# A helical minibinder against a Coemansia Mss4-like protein

The starting design was a 79-residue minibinder that lay with its first two helices against an Mss4-like protein from Coemansia. All structures and binding outcomes here were predictions, with no experimental measurements behind them.

Target: MATPTKNTHVIGCPRPGCRSKILRAGAAELVRRAAGPELPGFAEPVGTGDMPPEVSSALEGGADSSAWFWRVGDMMEFENIGFSKPLNGLKYLSCADCDLAPLGYHDPAAPEREFLVAAGRVVYHREQQQ

Starting design: PPGETPEEREARGQRMIATRFRIFQRILARARRNGEEDLEAVTEELLENYLDLLIEEFGPEEGRRYFLQLRDRIIEYIQ

A model of the two together, with the target as the first chain:
Amino acid sequence: MATPTKNTHVIGCPRPGCRSKILRAGAAELVRRAAGPELPGFAEPVGTGDMPPEVSSALEGGADSSAWFWRVGDMMEFENIGFSKPLNGLKYLSCADCDLAPLGYHDPAAPEREFLVAAGRVVYHREQQQ
Amino acid sequence: PPGETPEEREARGQRMIATRFRIFQRILARARRNGEEDLEAVTEELLENYLDLLIEEFGPEEGRRYFLQLRDRIIEYIQ
């Protein structure tokens, strides 16, 4: 019915000394997963900066920001992502370069294969053009 | 995927482990630059955390075959 909202910006690690590219623009779909697990906070504070308009618009609808994720169906779309061992049936996602975790999760039992990156746990920047 | 030939499936498996190998290389190169002395232990953990995703994708027999290929490439890289 509705056209899926793709990320207009590169999605990257929020840690300032890292900034590793996680997903290219257009690689992921913005989805709501209100019934998903509550992700533990980062071990230390990490600011995520300004959000792109598609995320800001979703949050203005009154939705809980912690329920919004960037969905990827094919893990080869990730430029840099790490995976935990299974913990209570879920695998948690991390920045492969600096180990900041959890950035999101993967539920192997979900009806369709998907990898979910928390929209509030990443930074965003425009693709550079040459 | 429906209609995938054995050759297409093999190519997909090889691309998947080649992509993961590049990510593991970056992780291990940084660990080495940061003075990590036990790269074998780092490698073991990375591989253990990835095996079940290969099994998810290709089933236990083929997933383990790709896992062993990835493991062998990484062991060669850190030597």

On binder helix 1, Met16 rested on target Met75 and Met76, while Arg20, Arg26 and Arg30 reached target loops around Ile81 and Asp97. On helix 2, Tyr50 and Leu53 covered target Met75 and Phe83, and Asp52 and Glu57 paired with target Lys91 and Arg113. Each mutant was made from the best design so far, called the parent, and all mutations were in the binder.

## Tyr50Asp, Asp52Glu and Leu53Ile

Predicted binding of this mutant was greatly impaired. Glu52 kept the salt bridge to target Lys91, and Ile53 kept the leucine's partners. Asp50, however, lost target Met75 and only grazed Phe83. A charge beside this hydrophobic patch was a plausible cause, though it was not tested alone.

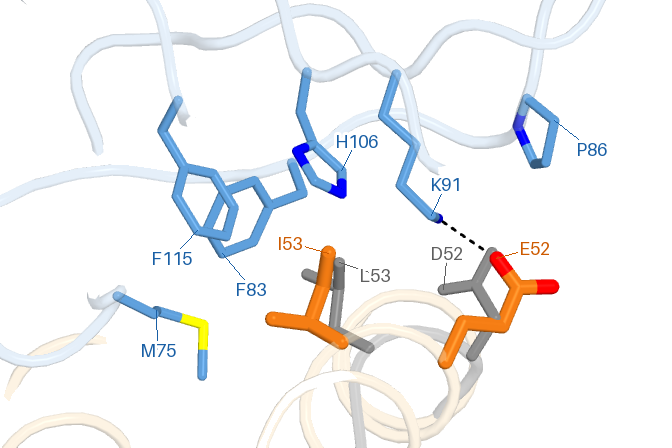
Leu53Ile and Asp52Glu near target Met75, Phe83 and Lys91, with old side chains gray, new ones orange and target residues blue. Throughout, dashed lines are the polar contacts of just the one model drawn; the text goes by what most predictions agree on, which may be fewer bonds.

## Glu56Trp

Against the parent, Glu56Trp was predicted to bind far more weakly. Glu56 had hydrogen-bonded to target His106 and lain against Pro108. The mutant could not be placed reliably, suggesting that a bulky indole suited this polar site poorly.

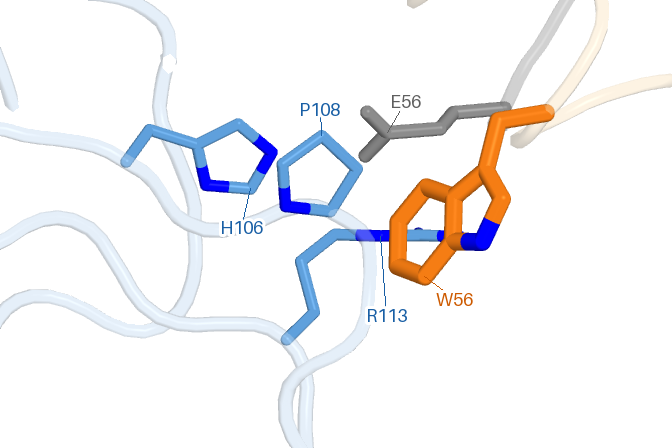
Glu56Trp overlaid on the parent's pose, near target His106, Pro108 and Arg113.

## Asn34Arg

The calculations placed Asn34Arg about level with the parent. Asn34 had made no steady contact, and the arginine only brushed target Asp97, apparently too lightly to matter. It was not kept.

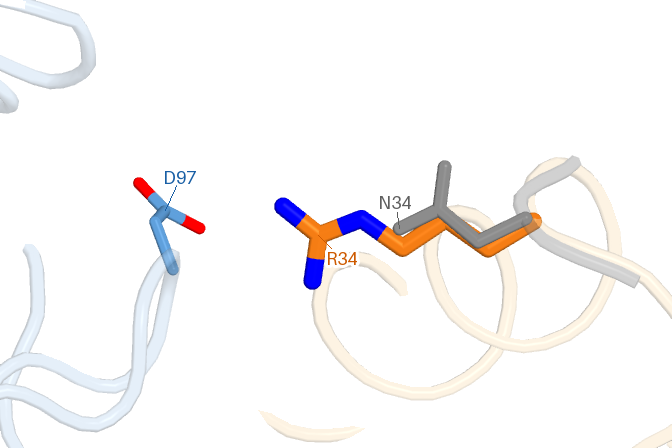
Asn34Arg beside target Asp97.

## Arg26Ala, Asp52Leu and Glu57Asp

Modelled binding was severely impaired, and no dependable pose emerged. Ala26 and Leu52 could not form the parent's salt bridges to target Asp97 and Lys91, while Asp57 shortened the partner of Arg113. Their separate effects were unresolved.

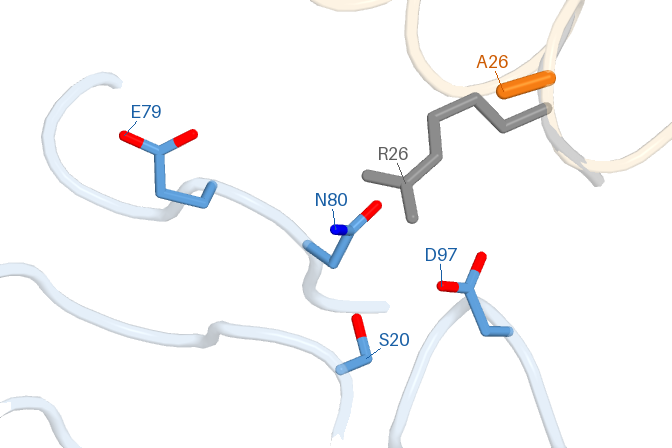
Arg26Ala overlaid on the parent's pose, near target Ser20, Glu79, Asn80 and Asp97.

## Asn34Arg, Tyr50Leu and Glu57Asp

Compared with the parent, this mutant was predicted to bind more strongly, and it became the new parent. Leu50 covered target Met75 and Phe83 as the tyrosine had, Asp57 kept the Arg113 salt bridge, and Arg34 grazed Asp99. Binder Leu53 also reached target His106. The smaller side chains may have seated helix 2 better, but no single mutation could be credited.

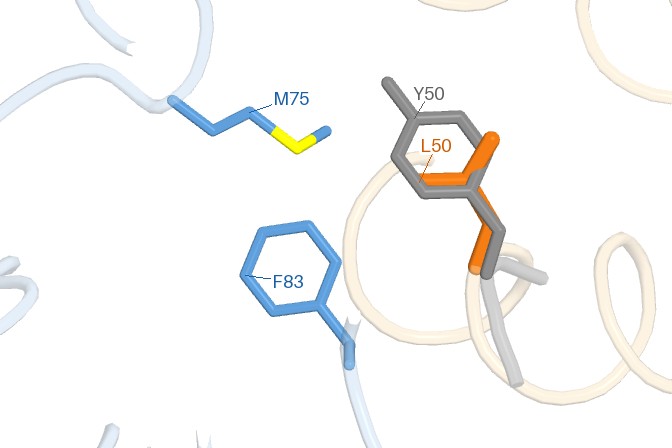
Tyr50Leu against target Met75 and Phe83.

## Arg20Phe, Ile23Asp and Arg30Asn

The prediction put this mutant far below the parent, with its placement uncertain. Arg20 and Arg30 had hydrogen-bonded to the target backbone at Ile81 and Asp97. Phenylalanine could not donate such a bond, and asparagine may have fallen short. Asp23 also put a negative charge where isoleucine had touched target Glu79.

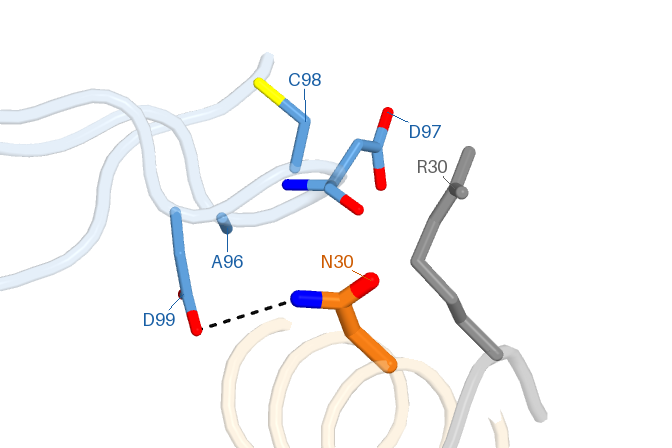
Arg30Asn beside the target loop from Ala96 to Asp99.

## Arg34Gln, Asn49Tyr and Asp52Glu

Binding was predicted to be heavily impaired, and the model found no convincing pose. Asn49 had hydrogen-bonded to the backbone of target Phe83 and Lys85, a fit that tyrosine probably could not copy. The mutant also lost arginine's charge near target Asp99 and lengthened the partner of Lys91.

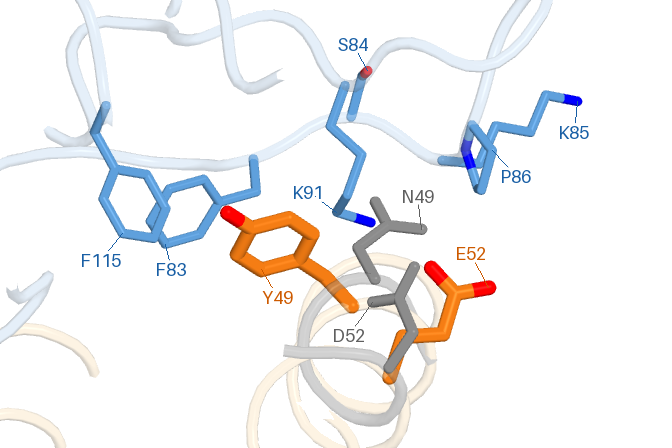
Asn49Tyr and Asp52Glu overlaid on the parent's pose, near target Phe83, Lys85 and Lys91.

## Met16His, Arg20Phe and Leu53Ile

Relative to the parent, computed binding was much weaker. His16 left target Met75 and Met76, and Phe20 traded the Ile81 hydrogen bond for contact with Met75. Ile53 held target Lys91 and Phe115 but lost Met75, Phe83 and His106. Both helices therefore gave up contacts.

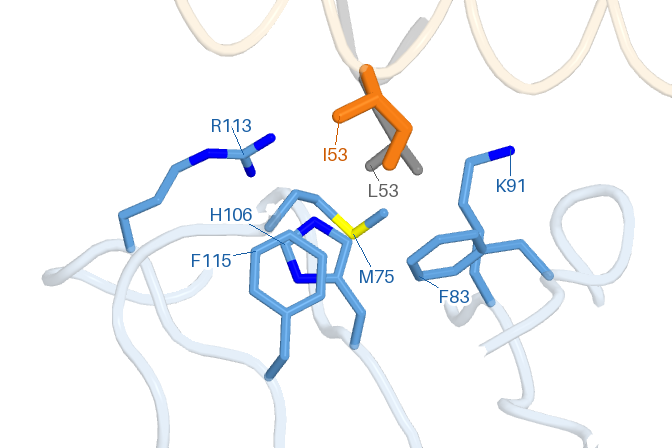
Leu53Ile among target Met75, Phe83, Lys91, His106 and Phe115.

## Ile23Met, Asn49Ile and Glu56Gln

Modelling ranked this mutant far beneath the parent and gave no trustworthy pose. Ile49 lacked the amide that had bonded to the target backbone, and Gln56 lacked the charge that had paired with target Arg113. Either could have mattered, as could Met23 beside target Glu79.

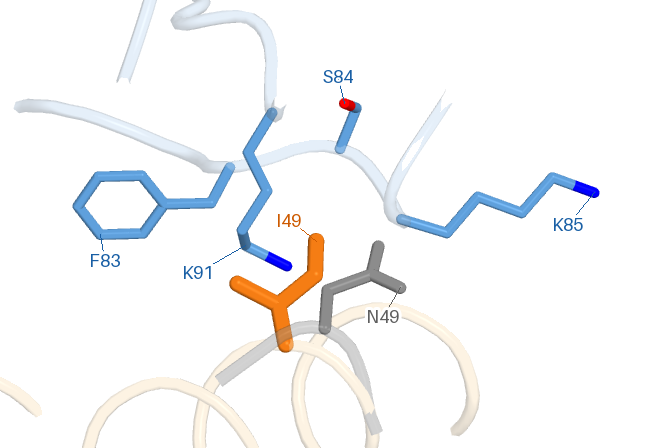
Asn49Ile overlaid on the parent's pose, near target Phe83, Ser84, Lys85 and Lys91.

## Ile27Leu, Arg34Leu and Leu53Gly

Predicted binding was drastically impaired, with no settled pose. Leu53 had sat among target Met75, Phe83 and Phe115, so glycine probably left a cavity and loosened the helix. The other mutations altered smaller contacts, with target Ala96 and Asp99.

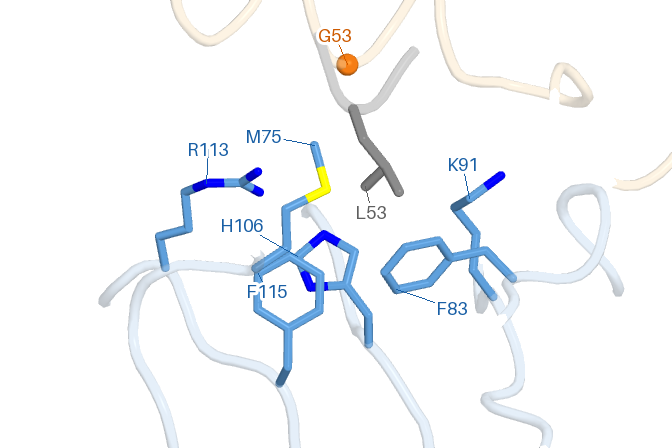
Leu53Gly overlaid on the parent's pose, near target Met75, Phe83 and Phe115.

## Glu62Asp

Glu62Asp and the parent were roughly equivalent in predicted binding. Neither side chain at this helix 3 position made steady contact with the target, and the mutation was not kept.

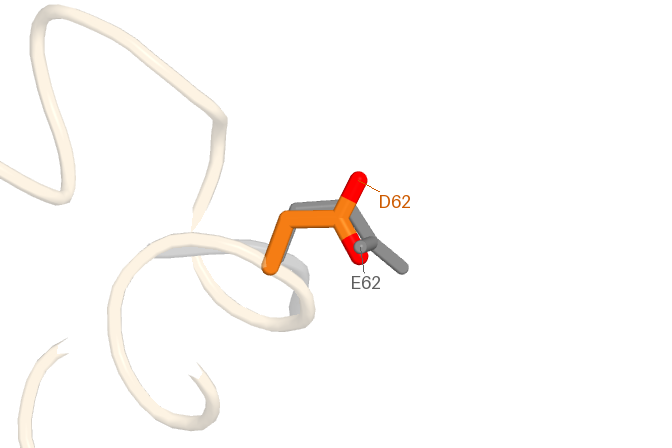
Glu62Asp, with no target residue close enough to be drawn.

## Asp52Trp

The calculations put Asp52Trp far below the parent and could not position it with confidence. Tryptophan removed the acid that had paired with target Lys91 and added bulk, either of which could explain the drop.

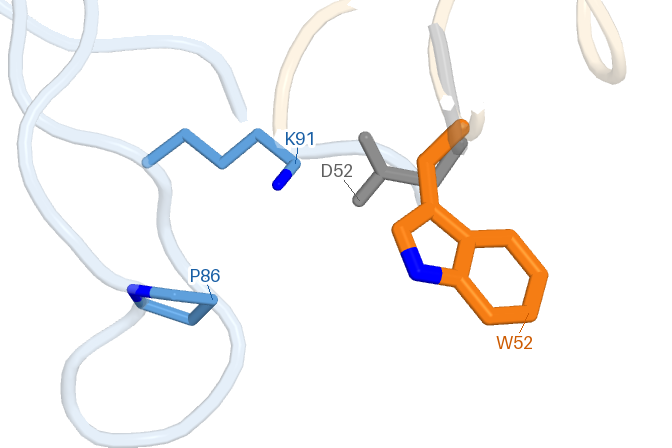
Asp52Trp near target Pro86 and Lys91.

## Thr19His

Predicted binding improved with Thr19His, which was carried forward. Thr19 had only skimmed target Met76 and Phe78. Histidine lay against Met76 and hydrogen-bonded to the backbone of Met75 and Phe78, so its longer, polar side chain apparently reached groups that threonine missed. Binder Arg26 also gained a hydrogen bond to target Ser20, while Leu50 lost contact with Phe83.

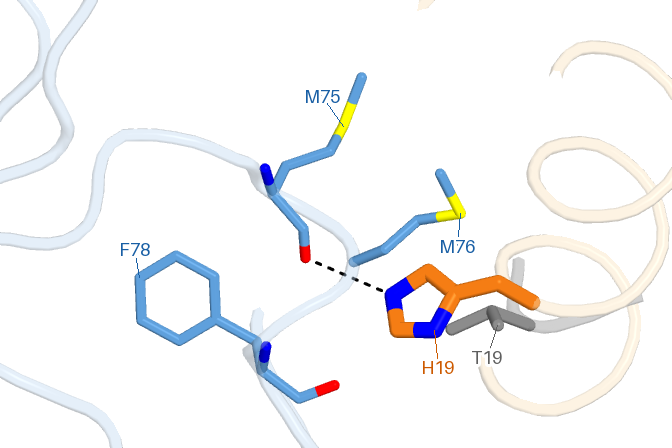
Thr19His beside target Met75, Met76 and Phe78.

## Arg30Tyr

Set against the parent, Arg30Tyr was far weaker in the prediction and had no reliable pose. Arg30 had hydrogen-bonded to the backbone of target Ala96 and Asp97. This acidic loop seemed to suit a flexible, positively charged donor better than a neutral ring.

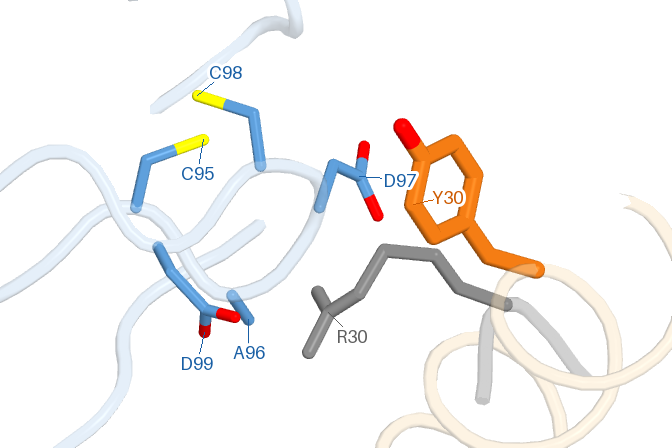
Arg30Tyr overlaid on the parent's pose, near the target loop from Cys95 to Asp99.

## Ile27Tyr

Modelling placed Ile27Tyr about even with the parent, and it was not kept. Tyrosine retained contact with target Ala96 and added a hydrogen bond to Asp99. Binder Arg20 lost target Phe83 and Arg26 lost Ser20, which may have offset the gain.

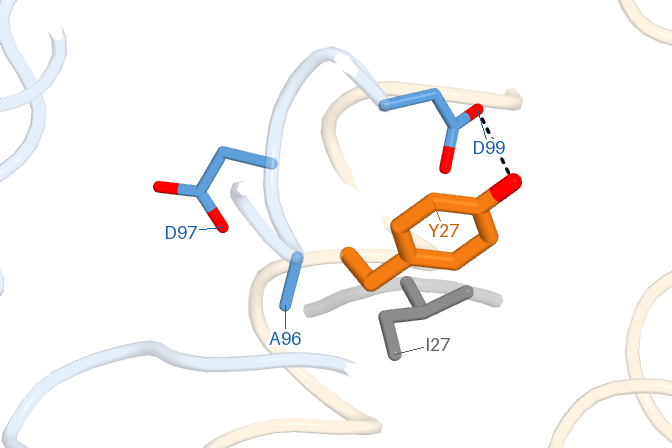
Ile27Tyr beside target Ala96, Asp97 and Asp99.

## Arg20Lys, Arg30Glu and Asp52Tyr

Computed binding was badly impaired, and the pose was uncertain. Glu30 brought a like charge toward target Asp97, Tyr52 could not form the Lys91 salt bridge, and Lys20 offered the Ile81 backbone a shorter donor. Any of these could have contributed.

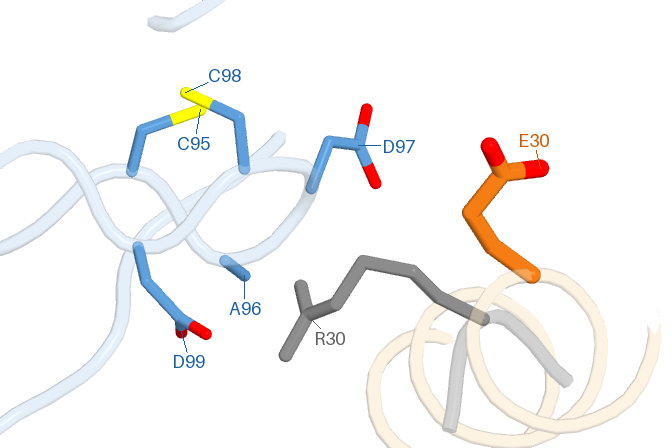
Arg30Glu overlaid on the parent's pose, near target Ala96, Asp97 and Asp99.

## Met16Tyr, Arg20Leu and Asp52Ser

Beside the parent, this mutant was predicted to bind more weakly. Tyr16 kept both target methionines, but Leu20 exchanged Ile81 and Phe83 for Met75. Ser52 reduced the Lys91 salt bridge to a hydrogen bond. The lost polar contacts offered a likely explanation.

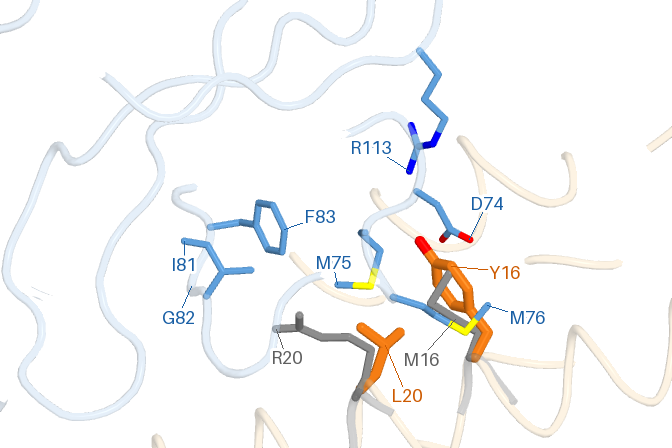
Met16Tyr and Arg20Leu near target Met75, Met76, Ile81 and Phe83.

## The final design

The best design carried Thr19His, Asn34Arg, Tyr50Leu and Glu57Asp. It was predicted to bind better than the start, with a confidently modelled interface in which binder Arg34 formed a salt bridge to target Asp99.

Final design: PPGETPEEREARGQRMIAHRFRIFQRILARARRRGEEDLEAVTEELLENLLDLLIEDFGPEEGRRYFLQLRDRIIEYIQ

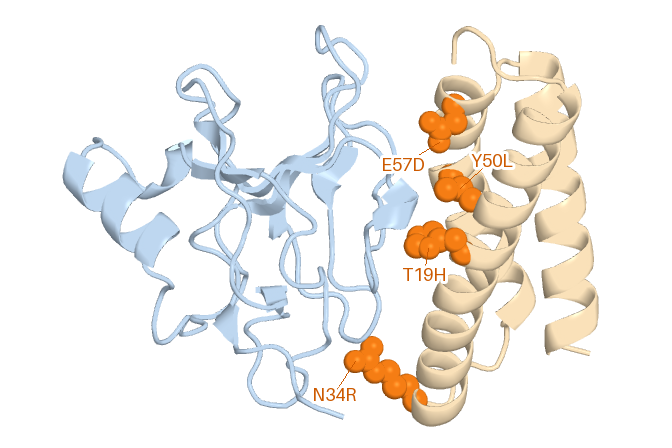
The final complex, with the target pale blue, the binder pale orange and side chains that differ from the start as orange spheres.

## What the target wanted from a binder

The predictions favored hydrophobic cover for target Met75, Met76, Phe83 and Phe115, supplied by binder Met16, Leu50 and Leu53. Around that patch they favored side chains that hydrogen-bonded to the target backbone: His19, Arg20, Arg30 and Asn49. They also favored matched charges, with arginines at binder positions 26 and 30 facing target Asp97, Asp52 facing Lys91, and acids at 56 and 57 near Arg113.

The clearest things to avoid were large aromatics at binder positions 30, 52 and 56, each sharply unfavorable on its own in the predictions. Aspartate at 50, isoleucine or glycine at 53, and replacements of Arg20, Arg26 or Asn49 also appeared only in poorer mutants, though always alongside other mutations. Binder positions 27, 34 and 62 tolerated the single mutations tried.